# A nanobody against a bacterial CPCC domain protein

The target is a bacterial cysteine-rich CPCC domain-containing protein, and the sequence used here may be just one domain of it. The site combines a loop near the N terminus, rich in aspartate and proline, with hydrophobic strand residues and a neighbouring patch around a histidine.

Target sequence: MADPDWYSPADARPRLQCPCCDYVTLPERGRYLICPVCFWEDEGLDLDTPDEVSTANHCLTLRQARYNFQLFGACETDMMVHVLPVDEREQFRCRPRRLPKRQD

Starting nanobody: EVQLVESGGGVVQPGGSLRLSCAASGFTFIILYRYWYRQAAGIERELIASISRELNANYVDSVKGRFTISRDNSENTMYLQMNSLRAEDTGLYYCAAVLQDRYGDLRRYWGQGTLVTVSS

Computed backbone of the complex, before any changes:
Amino acid sequence: MADPDWYSPADARPRLQCPCCDYVTLPERGRYLICPVCFWEDEGLDLDTPDEVSTANHCLTLRQARYNFQLFGACETDMMVHVLPVDEREQFRCRPRRLPKRQD
Amino acid sequence: EVQLVESGGGVVQPGGSLRLSCAASGFTFIILYRYWYRQAAGIERELIASISRELNANYVDSVKGRFTISRDNSENTMYLQMNSLRAEDTGLYYCAAVLQDRYGDLRRYWGQGTLVTVSS
Repeated sequence: MADPDWYSPADARPRLQCPCCDYVTLPERGRYLICPVCFWEDEGLDLDTPDEVSTANHCLTLRQARYNFQLFGACETDMMVHVLPVDEREQFRCRPRRLPKRQD
Repeated sequence: EVQLVESGGGVVQPGGSLRLSCAASGFTFIILYRYWYRQAAGIERELIASISRELNANYVDSVKGRFTISRDNSENTMYLQMNSLRAEDTGLYYCAAVLQDRYGDLRRYWGQGTLVTVSS
């Protein structure tokens, strides 16, 4: 049985960029909303603190989660089965950003 | 408004069984994913089982073959059947769910927890 539309294309609300996957998916930042593309739970961290531990995301850092997304398409392996299919990501704009280099 | 309430915790001897329930109410949303987490004293909460709306279940290795996540046909209640319990399974057990509202926004909700104690 086909799942009903869990995401509505008629939603015209402005969106903000997810710090994990760079897709413009979030209606607000810092409200613990979940990005449908990578399943990152947005507590408000961004690329200015890429090594800060995120308790909302099982103690991942953005550096780790961004690498995970590039590698297997989700912020972490447990979320791979929940994310939007790759062809459905195209409904969102993606604006790639670079992480600052690690300070070691 | 959205409430998840766990029940079924208690004291059990090693090798015993318990069945936890999580009743969901107060929603005008679709429940996409359902989870069980546990938290032992002094340790961070850990995900132990998940089930999708399509009934695809996943488990961490430490509980595979002993625990089974399921839900009823109404989608309002989910369960964790715990068999062959060990002392290391002692902890506070939480249900959680990811819901989608009418705008497509996803949010995670948590229950308050039910205590499981495995001791002789």

All structures here are computed, and each change in binding is a model's assessment of the interface rather than a measurement. Residues are numbered sequentially along each chain, without an antibody scheme. Each design is made from, and compared with, the best so far, called the parent sequence.

At the start, the binder's CDR1 meets target W6, F39 and H82, and CDR2 faces target D3. CDR3 covers target I34 and F39 and forms salt bridges with target R13, R15 and E41.

## CDR3 between the N-terminal loop and the strands

The first design combines G104Y and L106H in CDR3, and predicted affinity decreases. In the parent sequence, binder G104 only grazes target Y7, whereas L106 rests on target W6, I34 and F39 and pairs its backbone with that of I34. The variant cannot be placed reliably, so its contacts are unknown. A polar histidine may suit that hydrophobic surface poorly, or tyrosine may crowd the loop.

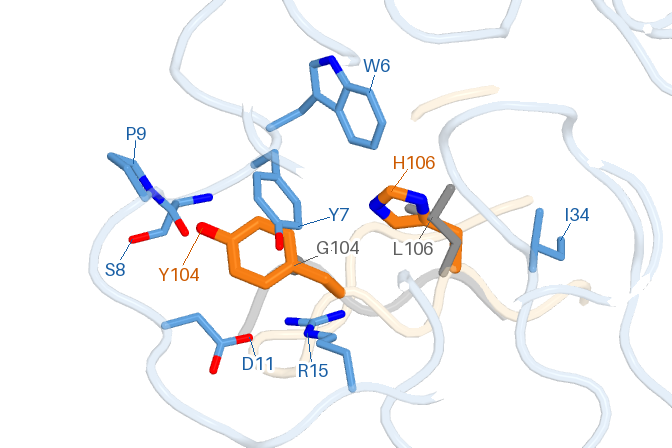
L106H and G104Y overlaid on the parent pose near target W6, Y7 and I34, with old side chains gray, new ones orange and target residues blue. Throughout, dashed lines are the polar contacts of just the one model drawn; the description keeps to bonds found in a majority of the models.

With Y103R and G104D, predicted affinity increases greatly. Binder R103 lies against target R13 as the tyrosine did, despite their shared charge, and adds a backbone hydrogen bond to it and a salt bridge to target E28. Binder D104 reaches much more of the loop than glycine: its backbone bonds to target Y7, and it packs against P9 and D11 and hydrogen bonds to the backbone of A10 and D11.

The pose shifts, and binder L32 gains target Y7. The new contacts apparently outweigh both the charge of target D11 beside binder D104 and a lost salt bridge from binder D105 to target R15. Both replacements are carried forward.

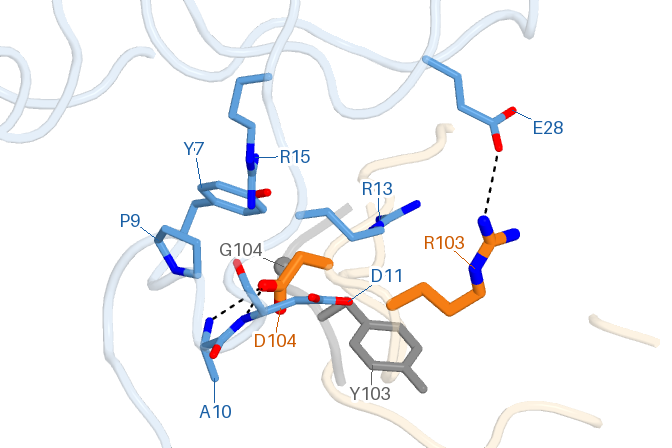
G104D and Y103R among target Y7, P9, A10, D11, R13 and E28.

Pairing R53Q in CDR2 with L106W brings a large decrease in predicted affinity. Binder R53 had a salt bridge with target D3, and L106 sat against target Y7, I34 and P36. No dependable pose emerges. Glutamine cannot supply the charge and tryptophan may be too large, but the two effects cannot be separated.

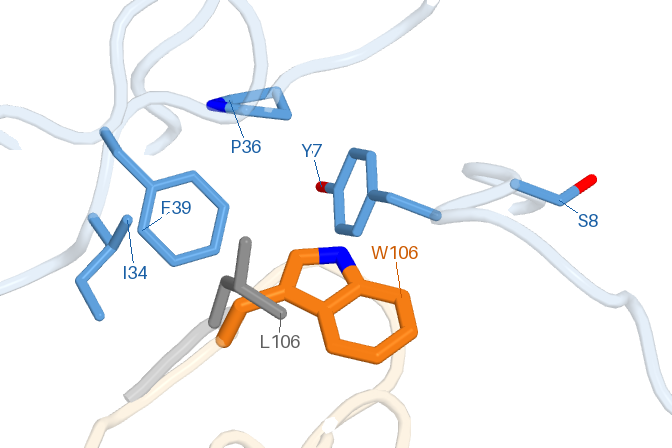
L106W overlaid on the parent pose beside target Y7, I34, P36 and F39.

Next come R34M in CDR1 and R103D, and predicted affinity increases sharply. Neither residue at binder position 34 touches the target steadily. Binder D103 keeps the backbone hydrogen bond to target R13 and removes the positive charge beside it, but gives up the packing there and the salt bridge to target E28. Less repulsion could help, as could an effect of methionine within the nanobody; the contacts do not decide. This design becomes the parent sequence.

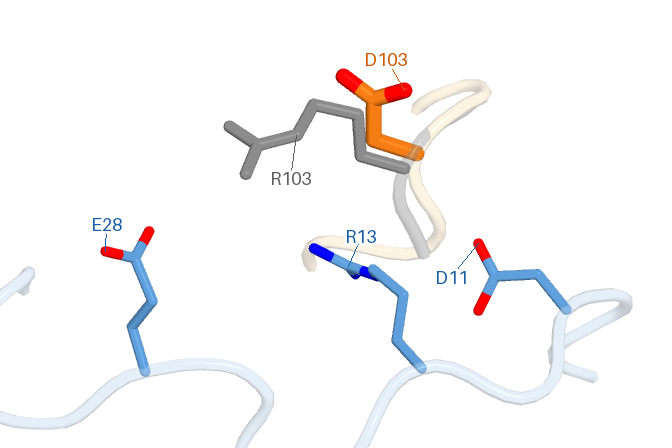
R103D beside target D11, R13 and E28.

## CDR2, CDR1 and CDR3 along the N-terminal loop

R53Y with D103Y decreases predicted affinity substantially. Binder R53 was holding the start of the target chain through a salt bridge to D3, hydrogen bonds to the backbone of D3 and P4, and a bond from its own backbone to D5. Y53 makes no lasting contact, while Y103 trades the hydrogen bond to target R13 for packing. Binder L32 also leaves target W6 and Y7, and new contacts with target H58 and C59 evidently do not compensate.

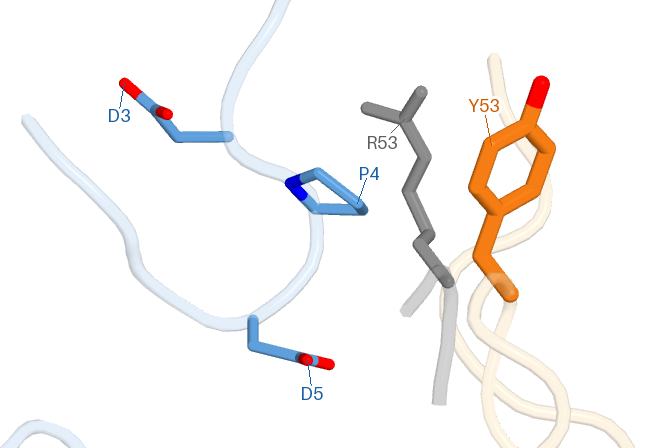
R53Y beside target D3, P4 and D5.

Predicted affinity is essentially unchanged by L55G and D103R. Binder position 55 has no persistent contact as leucine or glycine. R103 keeps the backbone bond to target R13 and brings back the like charge, here without a bridge to target E28. Unless the two replacements offset each other, the charge at binder position 103 seems to matter little. The parent sequence stays.

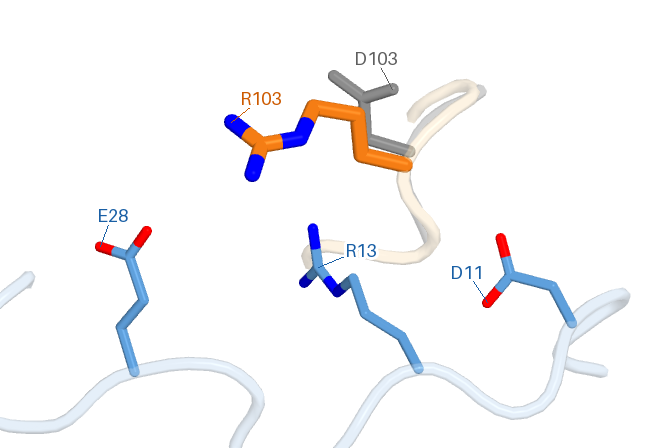
D103R with target D11, R13 and E28.

A design carrying Y35W and E54A shows a large decrease in predicted affinity. In the parent sequence, binder Y35 packs and hydrogen bonds with target H82, while E54 lies against target D5 and bonds to it through its backbone. The variant's placement is uncertain. Alanine removes a like charge, but any benefit may be outweighed by lost packing or by the bulk of tryptophan.

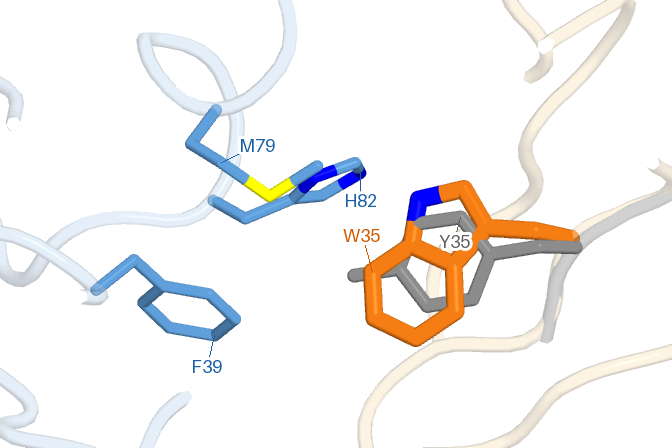
Y35W overlaid on the parent pose near target F39, M79 and H82.

When R53S is combined with Q100K, predicted affinity decreases. Serine loses the arginine's hold on target D3, P4 and D5, and lysine loses the glutamine's packing on target Y7 and its bond to the S8 backbone. Binder L32 and S52 lose contacts with the same loop, so either replacement could be loosening the grip on it.

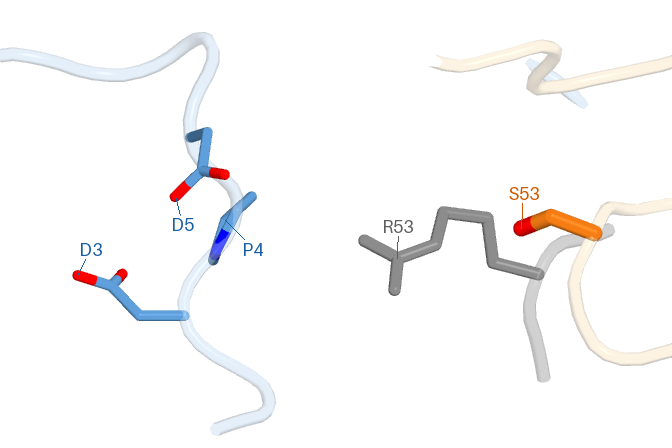
R53S beside target D3, P4 and D5.

L99V together with D103R increases predicted affinity. Binder R103 again keeps the backbone bond to target R13, and this time also forms the salt bridge to target E28. Position 99 of the binder makes no steady contact before or after. Since D103R gave no gain alongside L55G, the branched valine may help indirectly by shaping CDR3, though it is not tested alone. Both replacements enter the parent sequence.

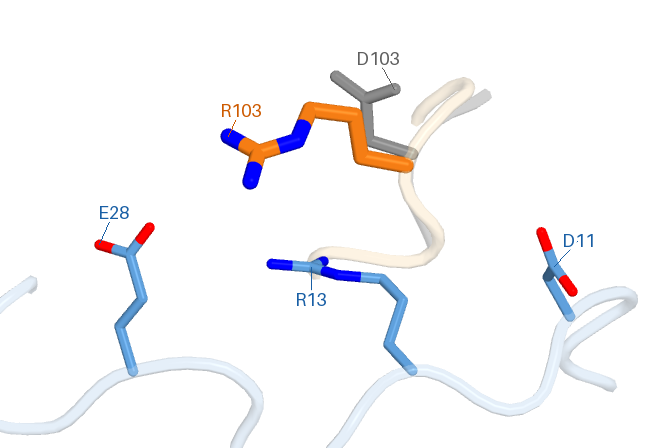
D103R and the nearby target residues D11, R13 and E28.

## The CDR3 tip and its flanks

Predicted affinity decreases steeply with R103L and D104G. Leucine packs against target R13 but has neither the arginine's hydrogen bond nor its salt bridge. Glycine merely brushes target Y7, where aspartate had engaged Y7, P9 and the A10 backbone. Further away, binder L32 loses target Y7, and binder Y33 and S52 lose their bonds to target D5. This suggests that the CDR3 tip holds the target loop in place for the other CDRs.

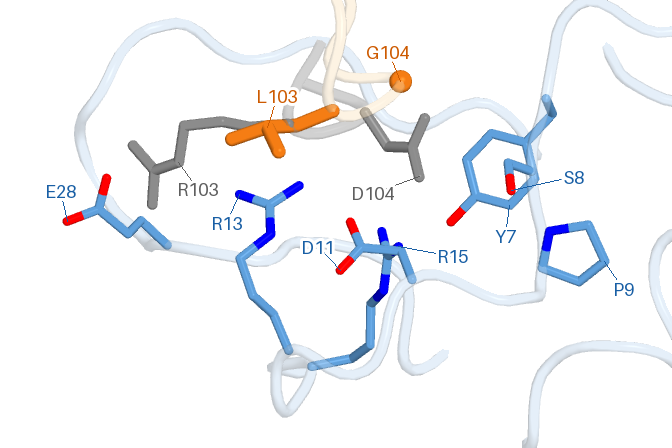
D104G and R103L near target Y7, P9, D11, R13 and E28.

For V98Y with L106V, the result is a large decrease in predicted affinity. Binder V98 and L106 jointly covered target I34 and F39, with L106 also reaching target Y7 and P36. There is no trustworthy pose to inspect, but enlarging one side chain and shortening its partner plausibly spoils a close hydrophobic fit.

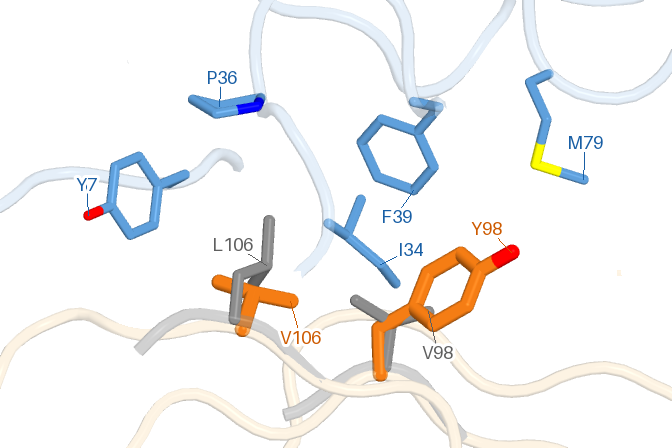
L106V and V98Y overlaid on the parent pose by target Y7, I34, P36 and F39.

R53Y and D104G together decrease predicted affinity greatly. Binder Y53 no longer holds target D3, P4 and D5, and G104 only skims target W6 and Y7. The pose shifts, and binder L32, Y33 and S52 again lose loop contacts, as one might expect if two anchors on the same segment are released.

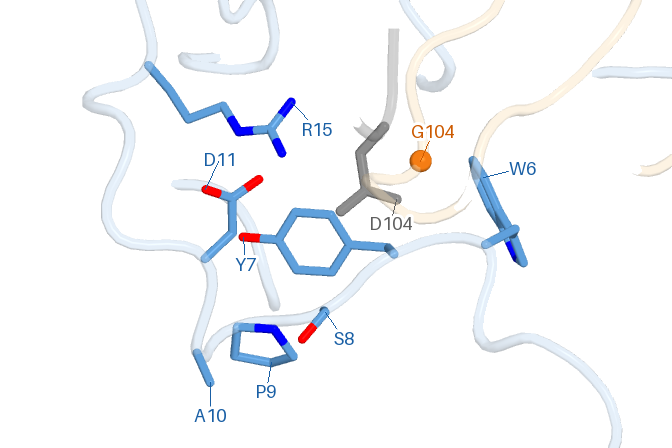
D104G against the target loop from W6 to D11, with R15.

Combining N58H with D104G produces a strong decrease in predicted affinity. The binder's new histidine packs against target V81, which asparagine hardly reached, and binder Y37 gains target H58. However, G104 has no stable contact, and the same supporting contacts with target D5 and Y7 disappear. Packing added on this side does not appear to replace what binder D104 provides.

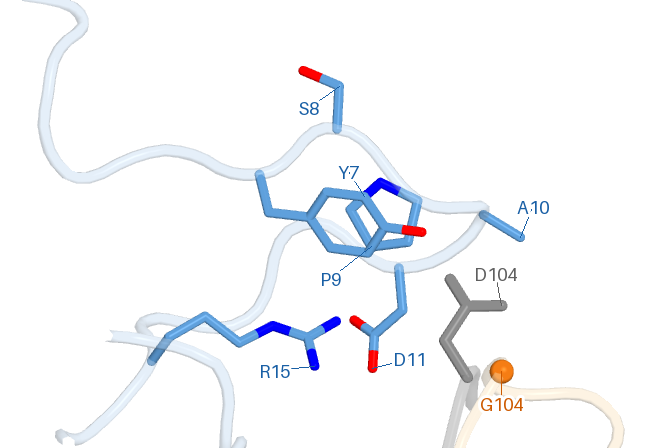
D104G beside target Y7, P9, A10 and D11.

## The histidine patch and the loop contacts

Y35M and S52N leave predicted affinity about level. Binder M35 still packs against target H82, without the tyrosine's hydrogen bond, and binder S50 now packs there too. N52 loses the serine's bond to target D5, and binder Y33, R53 and E54 lose theirs as well. These particular hydrogen bonds therefore seem dispensable here, perhaps because packing on the histidine survives. Neither replacement is kept.

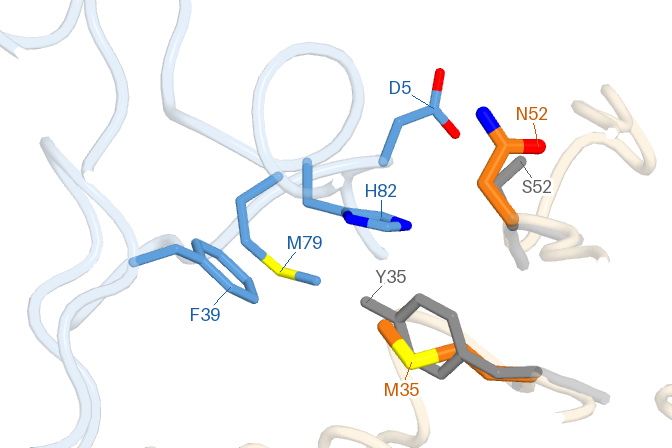
Y35M and S52N with target D5, F39, M79 and H82.

With R53Y and R103K, predicted affinity decreases markedly. Lysine preserves the charge and the backbone bond to target R13 but misses target E28. Tyrosine again gives up target D3, P4 and D5, while binder Y33 loses its bonds to the backbone of target D5 and H82, and binder L32 leaves target Y7. The earlier designs with Y53 make it the likelier cause, although lysine may contribute.

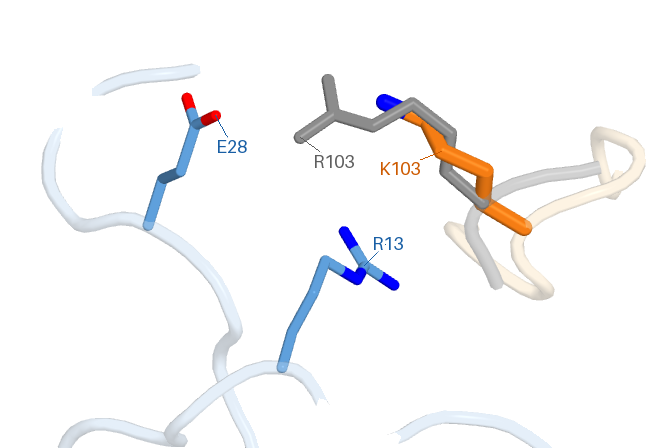
R103K beside target R13 and E28.

The pair R103Y and D104G gives a large decrease in predicted affinity. It restores both starting residues, so the E28 salt bridge on the target is gone and the glycine makes only glancing contacts. Binder Y103 packs against target R13 and pairs its backbone with target A10, yet binder L32, Y33 and S52 still lose loop contacts. Binder M34 and V99 are evidently not enough without the altered tip.

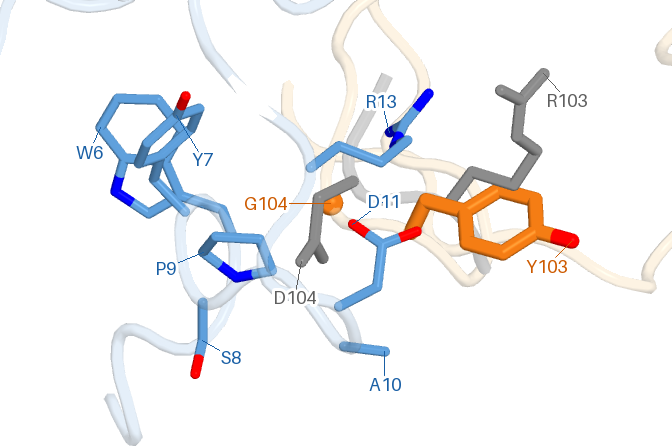
D104G and R103Y near target Y7, P9, A10 and R13.

## The strand surface and its edge

Introducing Y33L and L106Y decreases predicted affinity sharply. Binder Y33 had linked the backbones of target D5 and H82 while packing against F39 and H82, and binder L106 covered the adjoining hydrophobic surface. The variant has no reliable pose. Leucine lacks the ring and hydroxyl of Y33, and tyrosine may be too bulky at 106, so either could be responsible.

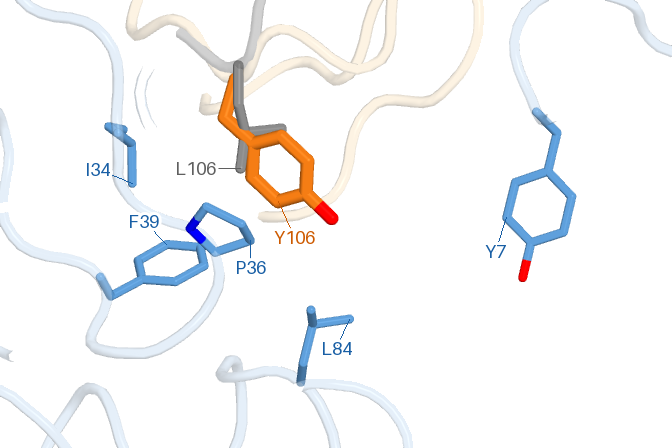
L106Y overlaid on the parent pose near target Y7, I34, P36 and F39.

In the design with R53E and R107F, predicted affinity decreases greatly. Binder F107 keeps the packing on target L33 and removes a like charge near target R31, but loses the bond to that residue's backbone. Binder E53 makes no sustained contact, plausibly because target D3 and D5 repel it. Binder L32 and Y33 also lose contacts, while binder Y37 gains target H58.

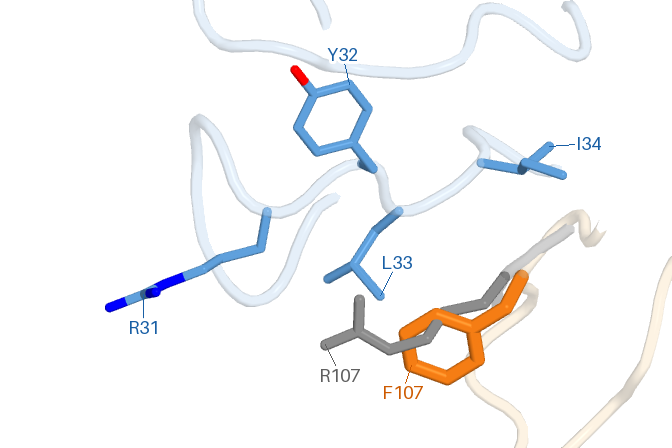
R107F beside target R31, Y32, L33 and I34.

## The whole interface

The best design carries R34M, L99V, Y103R and G104D, and its predicted affinity is far above that of the start, with a confidently modelled interface.

Final nanobody: EVQLVESGGGVVQPGGSLRLSCAASGFTFIILYMYWYRQAAGIERELIASISRELNANYVDSVKGRFTISRDNSENTMYLQMNSLRAEDTGLYYCAAVVQDRRDDLRRYWGQGTLVTVSS

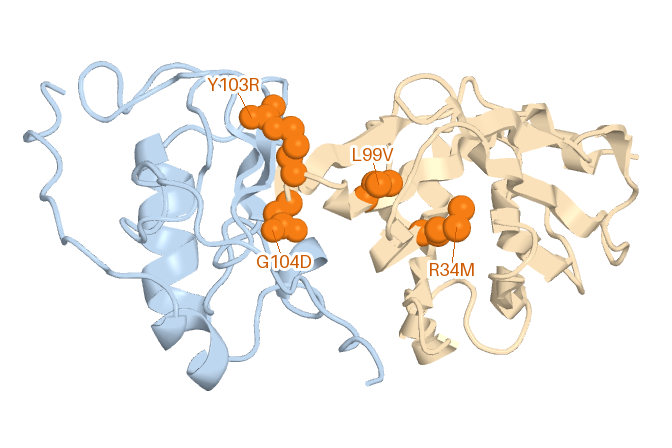
The final complex, with the target pale blue, the binder pale orange and side chains that differ from the start as orange spheres.

The predictions favor a binder that holds the target's N-terminal loop at two places: arginine at binder position 53, donating hydrogen bonds to the backbone of target D3 and P4, and aspartate at 104, engaging target Y7, P9 and A10. On the strands they favor medium-sized aliphatic side chains, binder L106 and V98, over target I34 and F39, with binder Y33 reaching across to target H82. Because replacements always come in pairs, these preferences are inferred, most firmly where a pattern recurs.

Binder position 103 accepts arginine or aspartate, both keeping the backbone bond to target R13, and position 35 appears to accept tyrosine or methionine against target H82. Binder M34 and V99 accompany gains that no direct contact of theirs explains. The predictions argue against giving up R53, returning to glycine at 104, or making 106 smaller, aromatic or polar: every design that does so has lower predicted affinity.